Engineer: This site on a bacterial N-acetyltransferase domain-containing protein mixes acidic, basic and aromatic side chains, so a binder must cover greasy surface without stranding charges away from water.

The target is: MIRRMEERDITPLAKLFLQGRRQTFHWVDPSLFHLDDFIEQTRGEEIWVAERGGTVCGFIAVWQPEHFVHHLYVASDWHGQGIGRALLEHGLADSPCKASLKVATRNTAAVAFYHRLGWQHGNETGYCEITGPWCKLCRE

The starting 89-residue minibinder is: SREEAERLFEEARALAAGLLPGARERAEKLIEEARNIVFNEPDDRKLRDVVGALNQLIGETEDPADKARLRAIRKIVEKLVKDDREYPV

Analyst: Every structure and binding outcome here is computed, and none is measured.

Engineer: Do lysine in place of the binder's Arg71 and tyrosine in place of its Arg85 hurt or help?

Analyst: Neither, by prediction. Lys71, on helix 4, keeps the salt bridge to target Asp94. In the tail loop, Tyr85 gives up arginine's contact with target Trp63, while binder Tyr87 gains one with target His70. The start remains the working design.

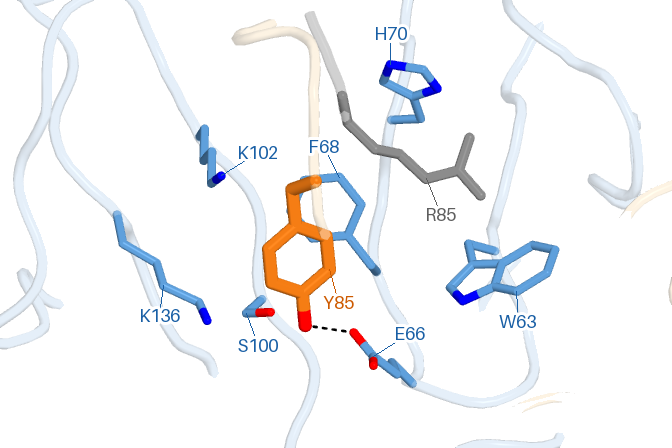
Tyrosine (orange) in place of Arg85 (gray), with target Trp63, Glu66 and Lys102 (blue). In every panel, a dashed line is a polar contact in that particular model; the text goes by what most predictions agree on, which may be fewer bonds.

Engineer: Before I order isoleucine in place of Val51, tryptophan in place of Gly52 and tyrosine in place of Arg85, do they hurt?

Analyst: Yes, predicted binding suffers, and no reliable complex emerges. Gly52, on helix 3, grazes target Gly44, so tryptophan may not fit, though its effect isn't isolated.

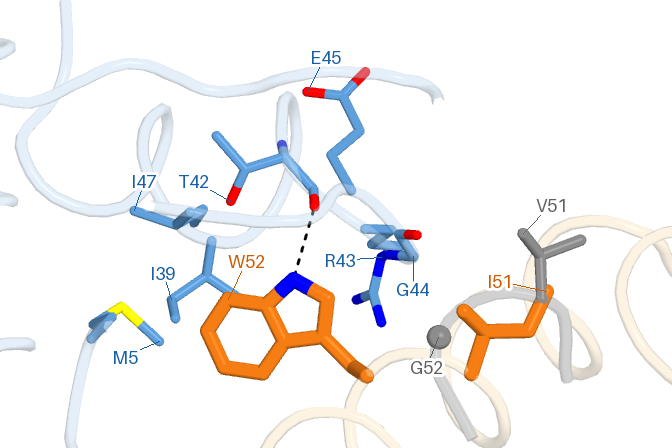
Tryptophan in place of Gly52 and isoleucine in place of Val51, with target Arg43 and Gly44.

Engineer: Does binding survive tryptophan in place of Arg45, asparagine in place of Gly52 and glutamine in place of Glu86?

Analyst: No, it is predicted to weaken, and the binder's placement becomes uncertain. Losing the salt bridge from Arg45, on helix 3, to target Glu40 may contribute.

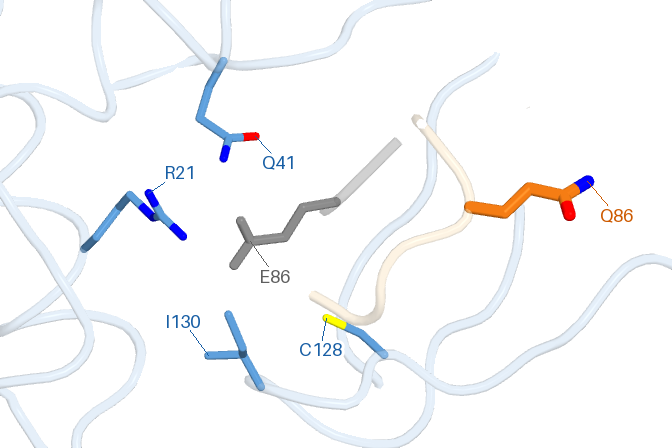
Glutamine in place of Glu86, overlaid on the earlier pose, with target Arg21 and Gln41.

Engineer: Are lysine in place of Arg45 and glycine in place of Lys75 favourable?

Analyst: No, unfavourable as modelled, with no dependable docking. Lys75 bonds to the target's Glu66 and Pro65 backbone; glycine removes that side chain and may loosen helix 4.

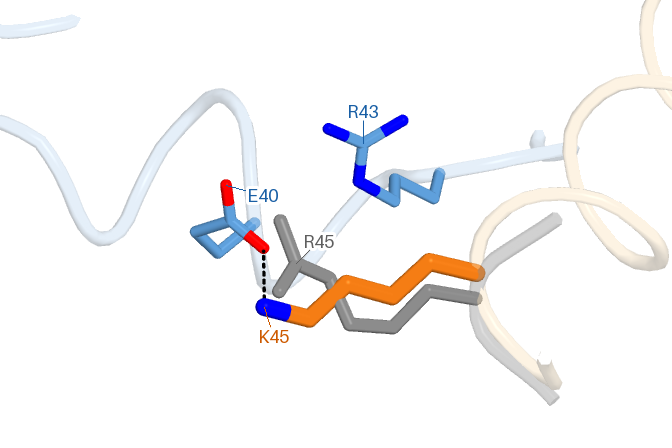
Lysine in place of Arg45, with target Glu40 and Arg43.

Engineer: Is the binder stronger with asparagine in place of Asp49, lysine in place of Arg74 and aspartate in place of Glu86?

Analyst: No, it is predicted to be weaker. The original residues meet target Arg43, Gln64, Pro65 and Gln41, but without a trustworthy new structure the cause stays open.

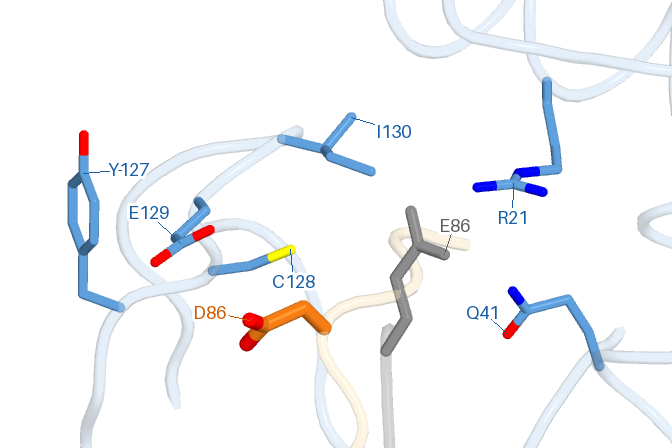
Aspartate in place of Glu86, overlaid on the earlier pose, with target Arg21 and Gln41.

Engineer: If built, would a variant with arginine in place of Glu86 beat the working design?

Analyst: Most likely, the predictions say, and it is carried forward. This tail position trades hydrogen bonds with target Gln41 and His70 for packing against target Phe68 and a backbone bond to target Lys102. Reversing the charge may let the tail settle differently.

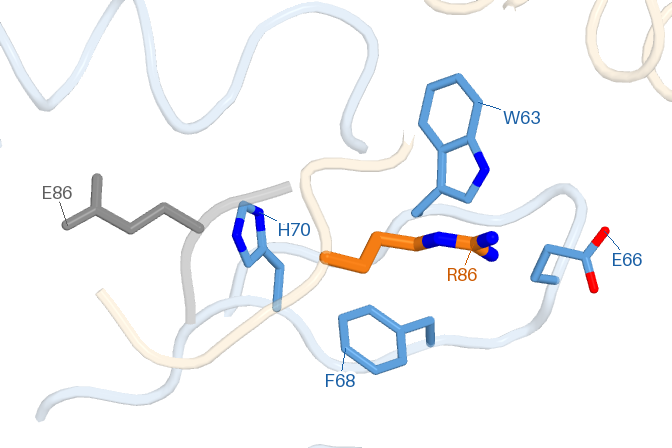
Arginine in place of Glu86, with the binders superimposed beside target Phe68 and His70.

Engineer: Do tyrosine in place of Arg48 and aspartate in place of Gly52 hurt or help?

Analyst: They hurt predicted binding badly, leaving no credible arrangement. Arg48 normally lies against target Arg43 and Trp63. Crowding at binder position 52 is again plausible, but either mutation could be responsible.

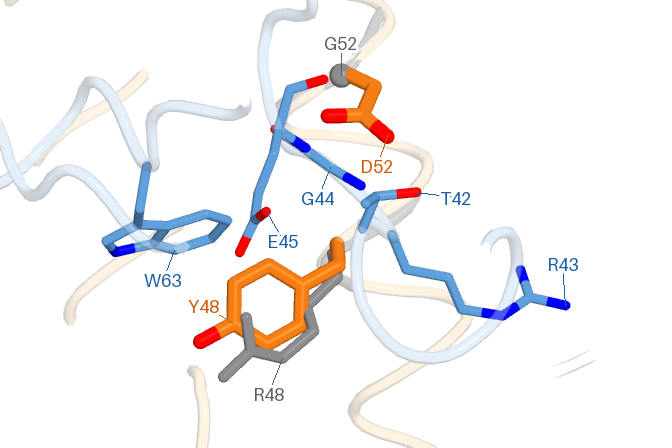
Tyrosine in place of Arg48 and aspartate in place of Gly52, overlaid on the earlier pose, with target Arg43, Gly44 and Trp63.

Engineer: Before I order asparagine in place of Arg71 and tyrosine in place of Glu78, do they hurt?

Analyst: Yes, computed binding suffers. Asn71 loses the salt bridge to target Asp94. That may outweigh Tyr78's new hydrogen bond to the target's Gln64 backbone, or the ring may be too bulky.

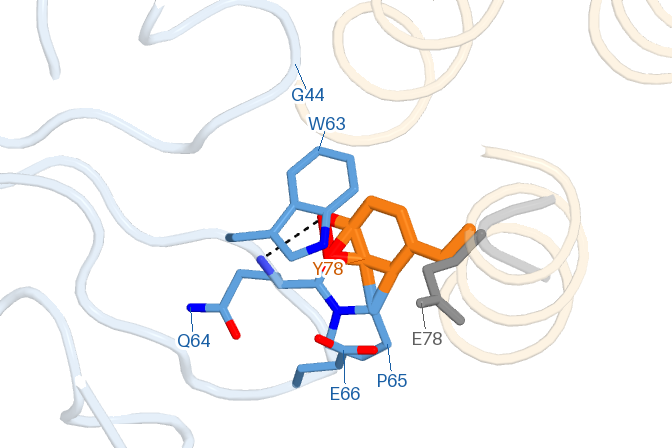
Tyrosine in place of Glu78, with target Trp63, Gln64 and Pro65.

Engineer: Does binding survive asparagine in place of Gly59 and glutamine in place of Val89?

Analyst: Yes, and it is predicted to improve, so both join the working design. Asn59 adds a hydrogen bond from helix 3 to target Glu46. Where valine only brushes the surface, the terminal Gln89 hydrogen-bonds to the target's Tyr114 and Val69 backbone, and pairs backbone to backbone with target Lys102 and Ala104. That probably anchors the tail, although either mutation may supply the gain.

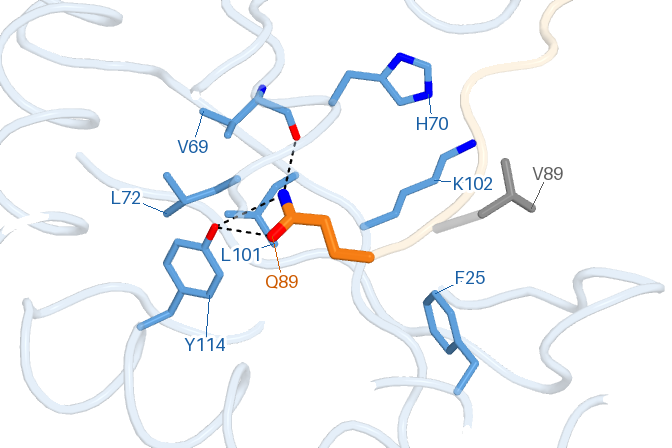
Glutamine in place of Val89, with the binders superimposed beside target Val69, Lys102 and Tyr114.

Engineer: Are lysine in place of Arg48, isoleucine in place of Val51 and glycine in place of Glu78 favourable?

Analyst: Yes, strongly favourable by prediction, and all three are kept. Lys48 and Ile51 retain their predecessors' partners, including target Trp63, which binder Val81 now reaches too. Gly78 removes a negative charge beside target Glu66. Less repulsion and a snugger fit are plausible reasons, but the contributions can't be separated.

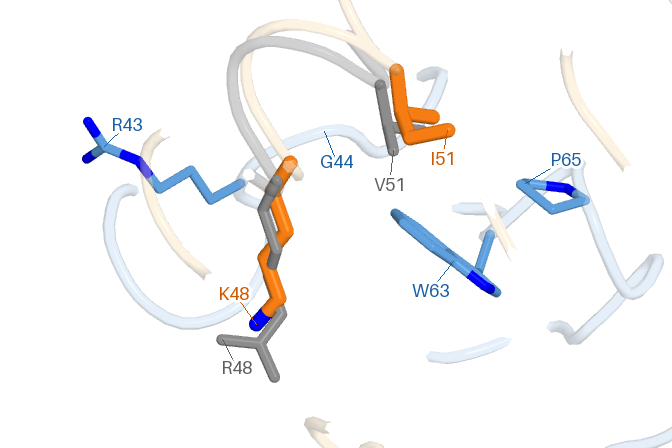
Lysine in place of Arg48 and isoleucine in place of Val51, with target Arg43, Trp63 and Pro65.

Engineer: Is the binder stronger with lysine in place of Val81 and phenylalanine in place of Gln89?

Analyst: No, modelled binding is weaker. Lys81 still touches target Trp63, but Phe89 exchanges glutamine's network for a backbone hydrogen bond to target Tyr73, which suggests that the lost amide matters.

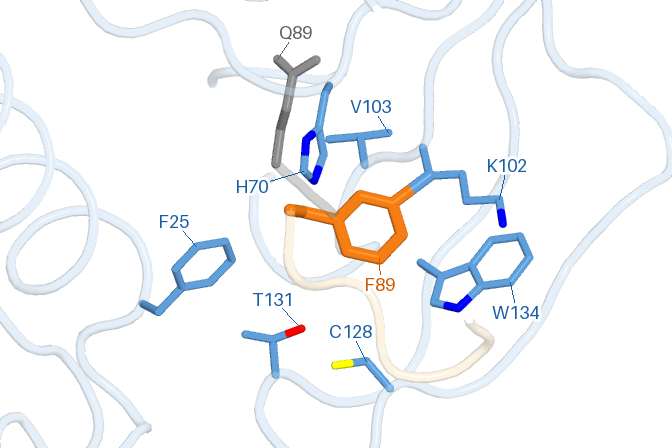
Phenylalanine in place of Gln89, with target Phe25, His70 and Lys102.

Engineer: Would a variant with alanine in place of Asp84 and tyrosine in place of Arg85 beat the working design?

Analyst: Probably not; they are predicted to be even, so neither mutation is kept. Ala84 swaps a backbone bond to target Lys102 for contact with target Trp63. Tyr85 covers target Trp63, Phe68 and His70 as arginine now does, with a hydrogen bond replacing the salt bridge to target Glu66.

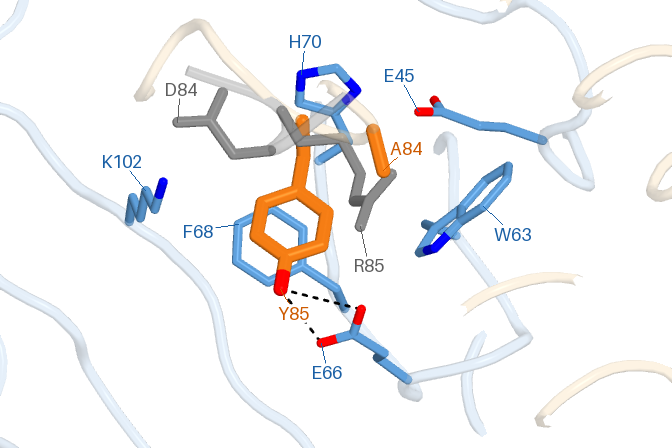
Tyrosine in place of Arg85 and alanine in place of Asp84, with target Trp63, Glu66 and Phe68.

Engineer: Do threonine in place of Asp49 and serine in place of Arg86 hurt or help?

Analyst: Neither, as computed, and the working design stands. Thr49 loses the salt bridge to target Arg43, which therefore looks dispensable. Arg86 by now only skims the target, so serine has little to forfeit.

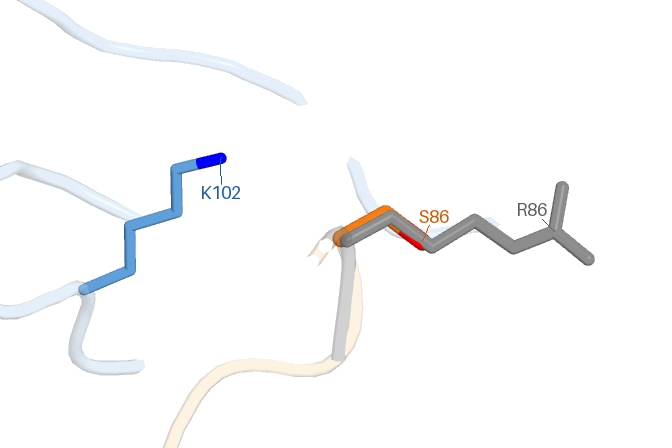
Serine in place of Arg86, with target Lys102.

Engineer: Before I order tryptophan in place of Lys48, leucine in place of Arg85 and phenylalanine in place of Pro88, do they hurt?

Analyst: Yes, predicted binding suffers greatly. Trp48 keeps lysine's partners, but Leu85 makes no lasting contact. Pro88 nestles among target Lys102, Val103, Cys128 and Trp134, whereas phenylalanine retains only the cysteine. The tail seems the likelier source of the loss.

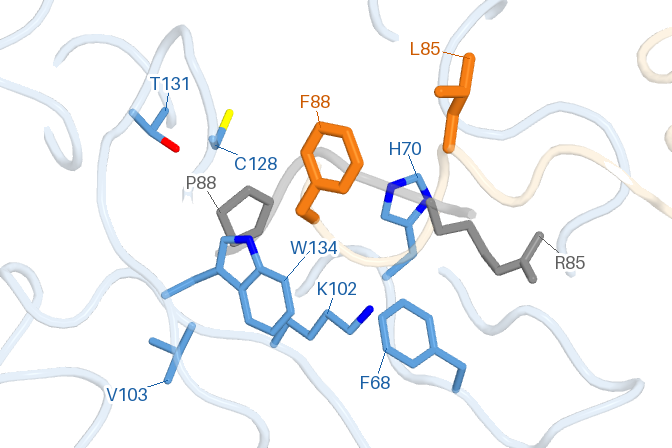
Phenylalanine in place of Pro88 and leucine in place of Arg85, with target Phe68, Cys128 and Trp134.

Engineer: Does binding survive glutamine in place of Asp49, asparagine in place of Arg85 and leucine in place of Gln89?

Analyst: No, it is expected to weaken. Gln49 drops the apparently dispensable salt bridge, and Asn85 lets go of the target's aromatic patch. Leu89 still rests against target Tyr114 but loses the hydrogen bonds to it and to target Val69 and Ala104. Both tail mutations may contribute.

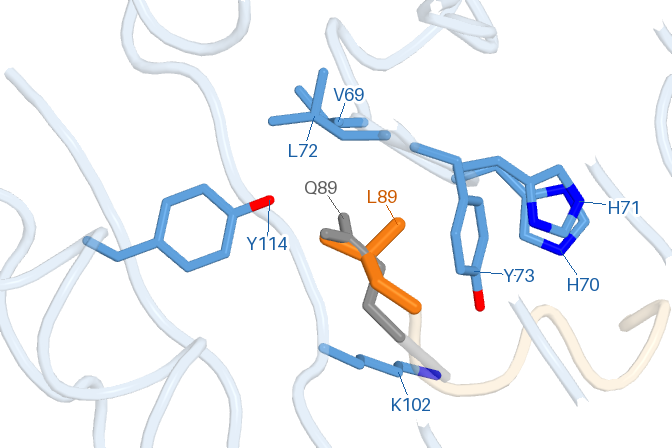
Leucine in place of Gln89, with target Val69, His71 and Tyr114.

Engineer: Is tryptophan in place of Arg85 favourable?

Analyst: It is neutral in the predictions, and isn't adopted. Trp85 lies against target Glu45, Trp63 and His70, while binder Arg86 takes over the salt bridge to target Glu66 and the contact with target Phe68, perhaps compensating.

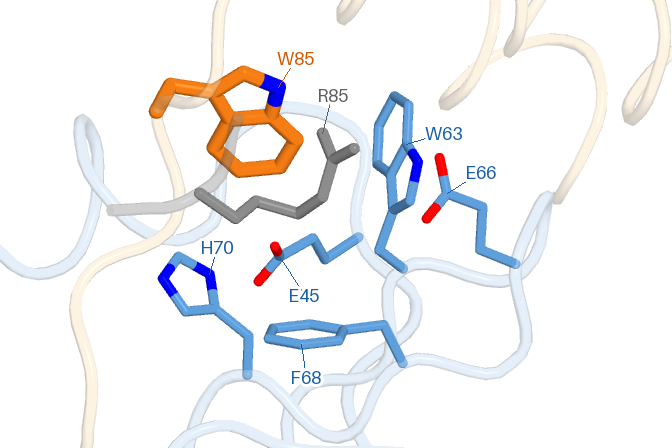
Tryptophan in place of Arg85, with target Glu45, Trp63 and His70.

Engineer: Which design comes out best overall?

Analyst: The one carrying Lys48, Ile51, Asn59, Gly78, Arg86 and Gln89. It is predicted to bind far better than the start, with a confidently modelled interface.

Its sequence is: SREEAERLFEEARALAAGLLPGARERAEKLIEEARNIVFNEPDDRKLKDVIGALNQLINETEDPADKARLRAIRKIVGKLVKDDRRYPQ

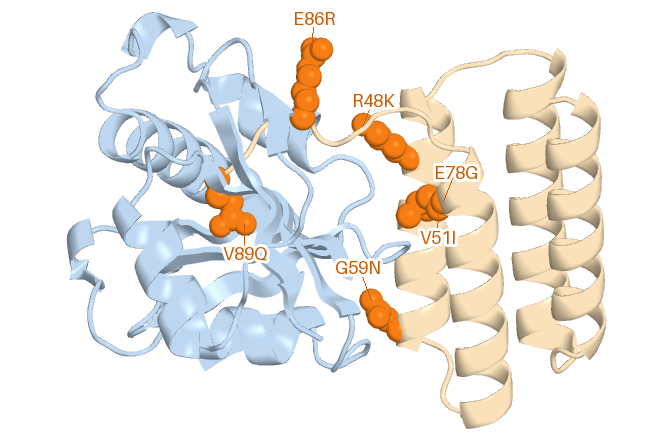
The whole final complex, with the target pale blue, the binder pale orange and the mutated side chains as orange spheres.

Engineer: So what does this target want from a binder?

Analyst: The predictions favour covering target Trp63 with the binder's Lys48, Ile51, Val81 and a broad, flat side chain at position 85, whether arginine, tyrosine or tryptophan. They favour a tail ending in compact Pro88 and hydrogen-bonding Gln89. On the helices, they favour an amide at position 59 for target Glu46, positive charges at 45 and 71 for target Glu40 and Asp94, and a small, uncharged residue at 78. Binder position 49 tolerates threonine, and 86 does better with arginine than glutamate, though serine also serves.

What to avoid is less certain, because it rests on combined mutations. The predictions lean against anything larger than glycine at binder position 52, leucine or asparagine at 85, phenylalanine at 88, and greasy side chains at 89.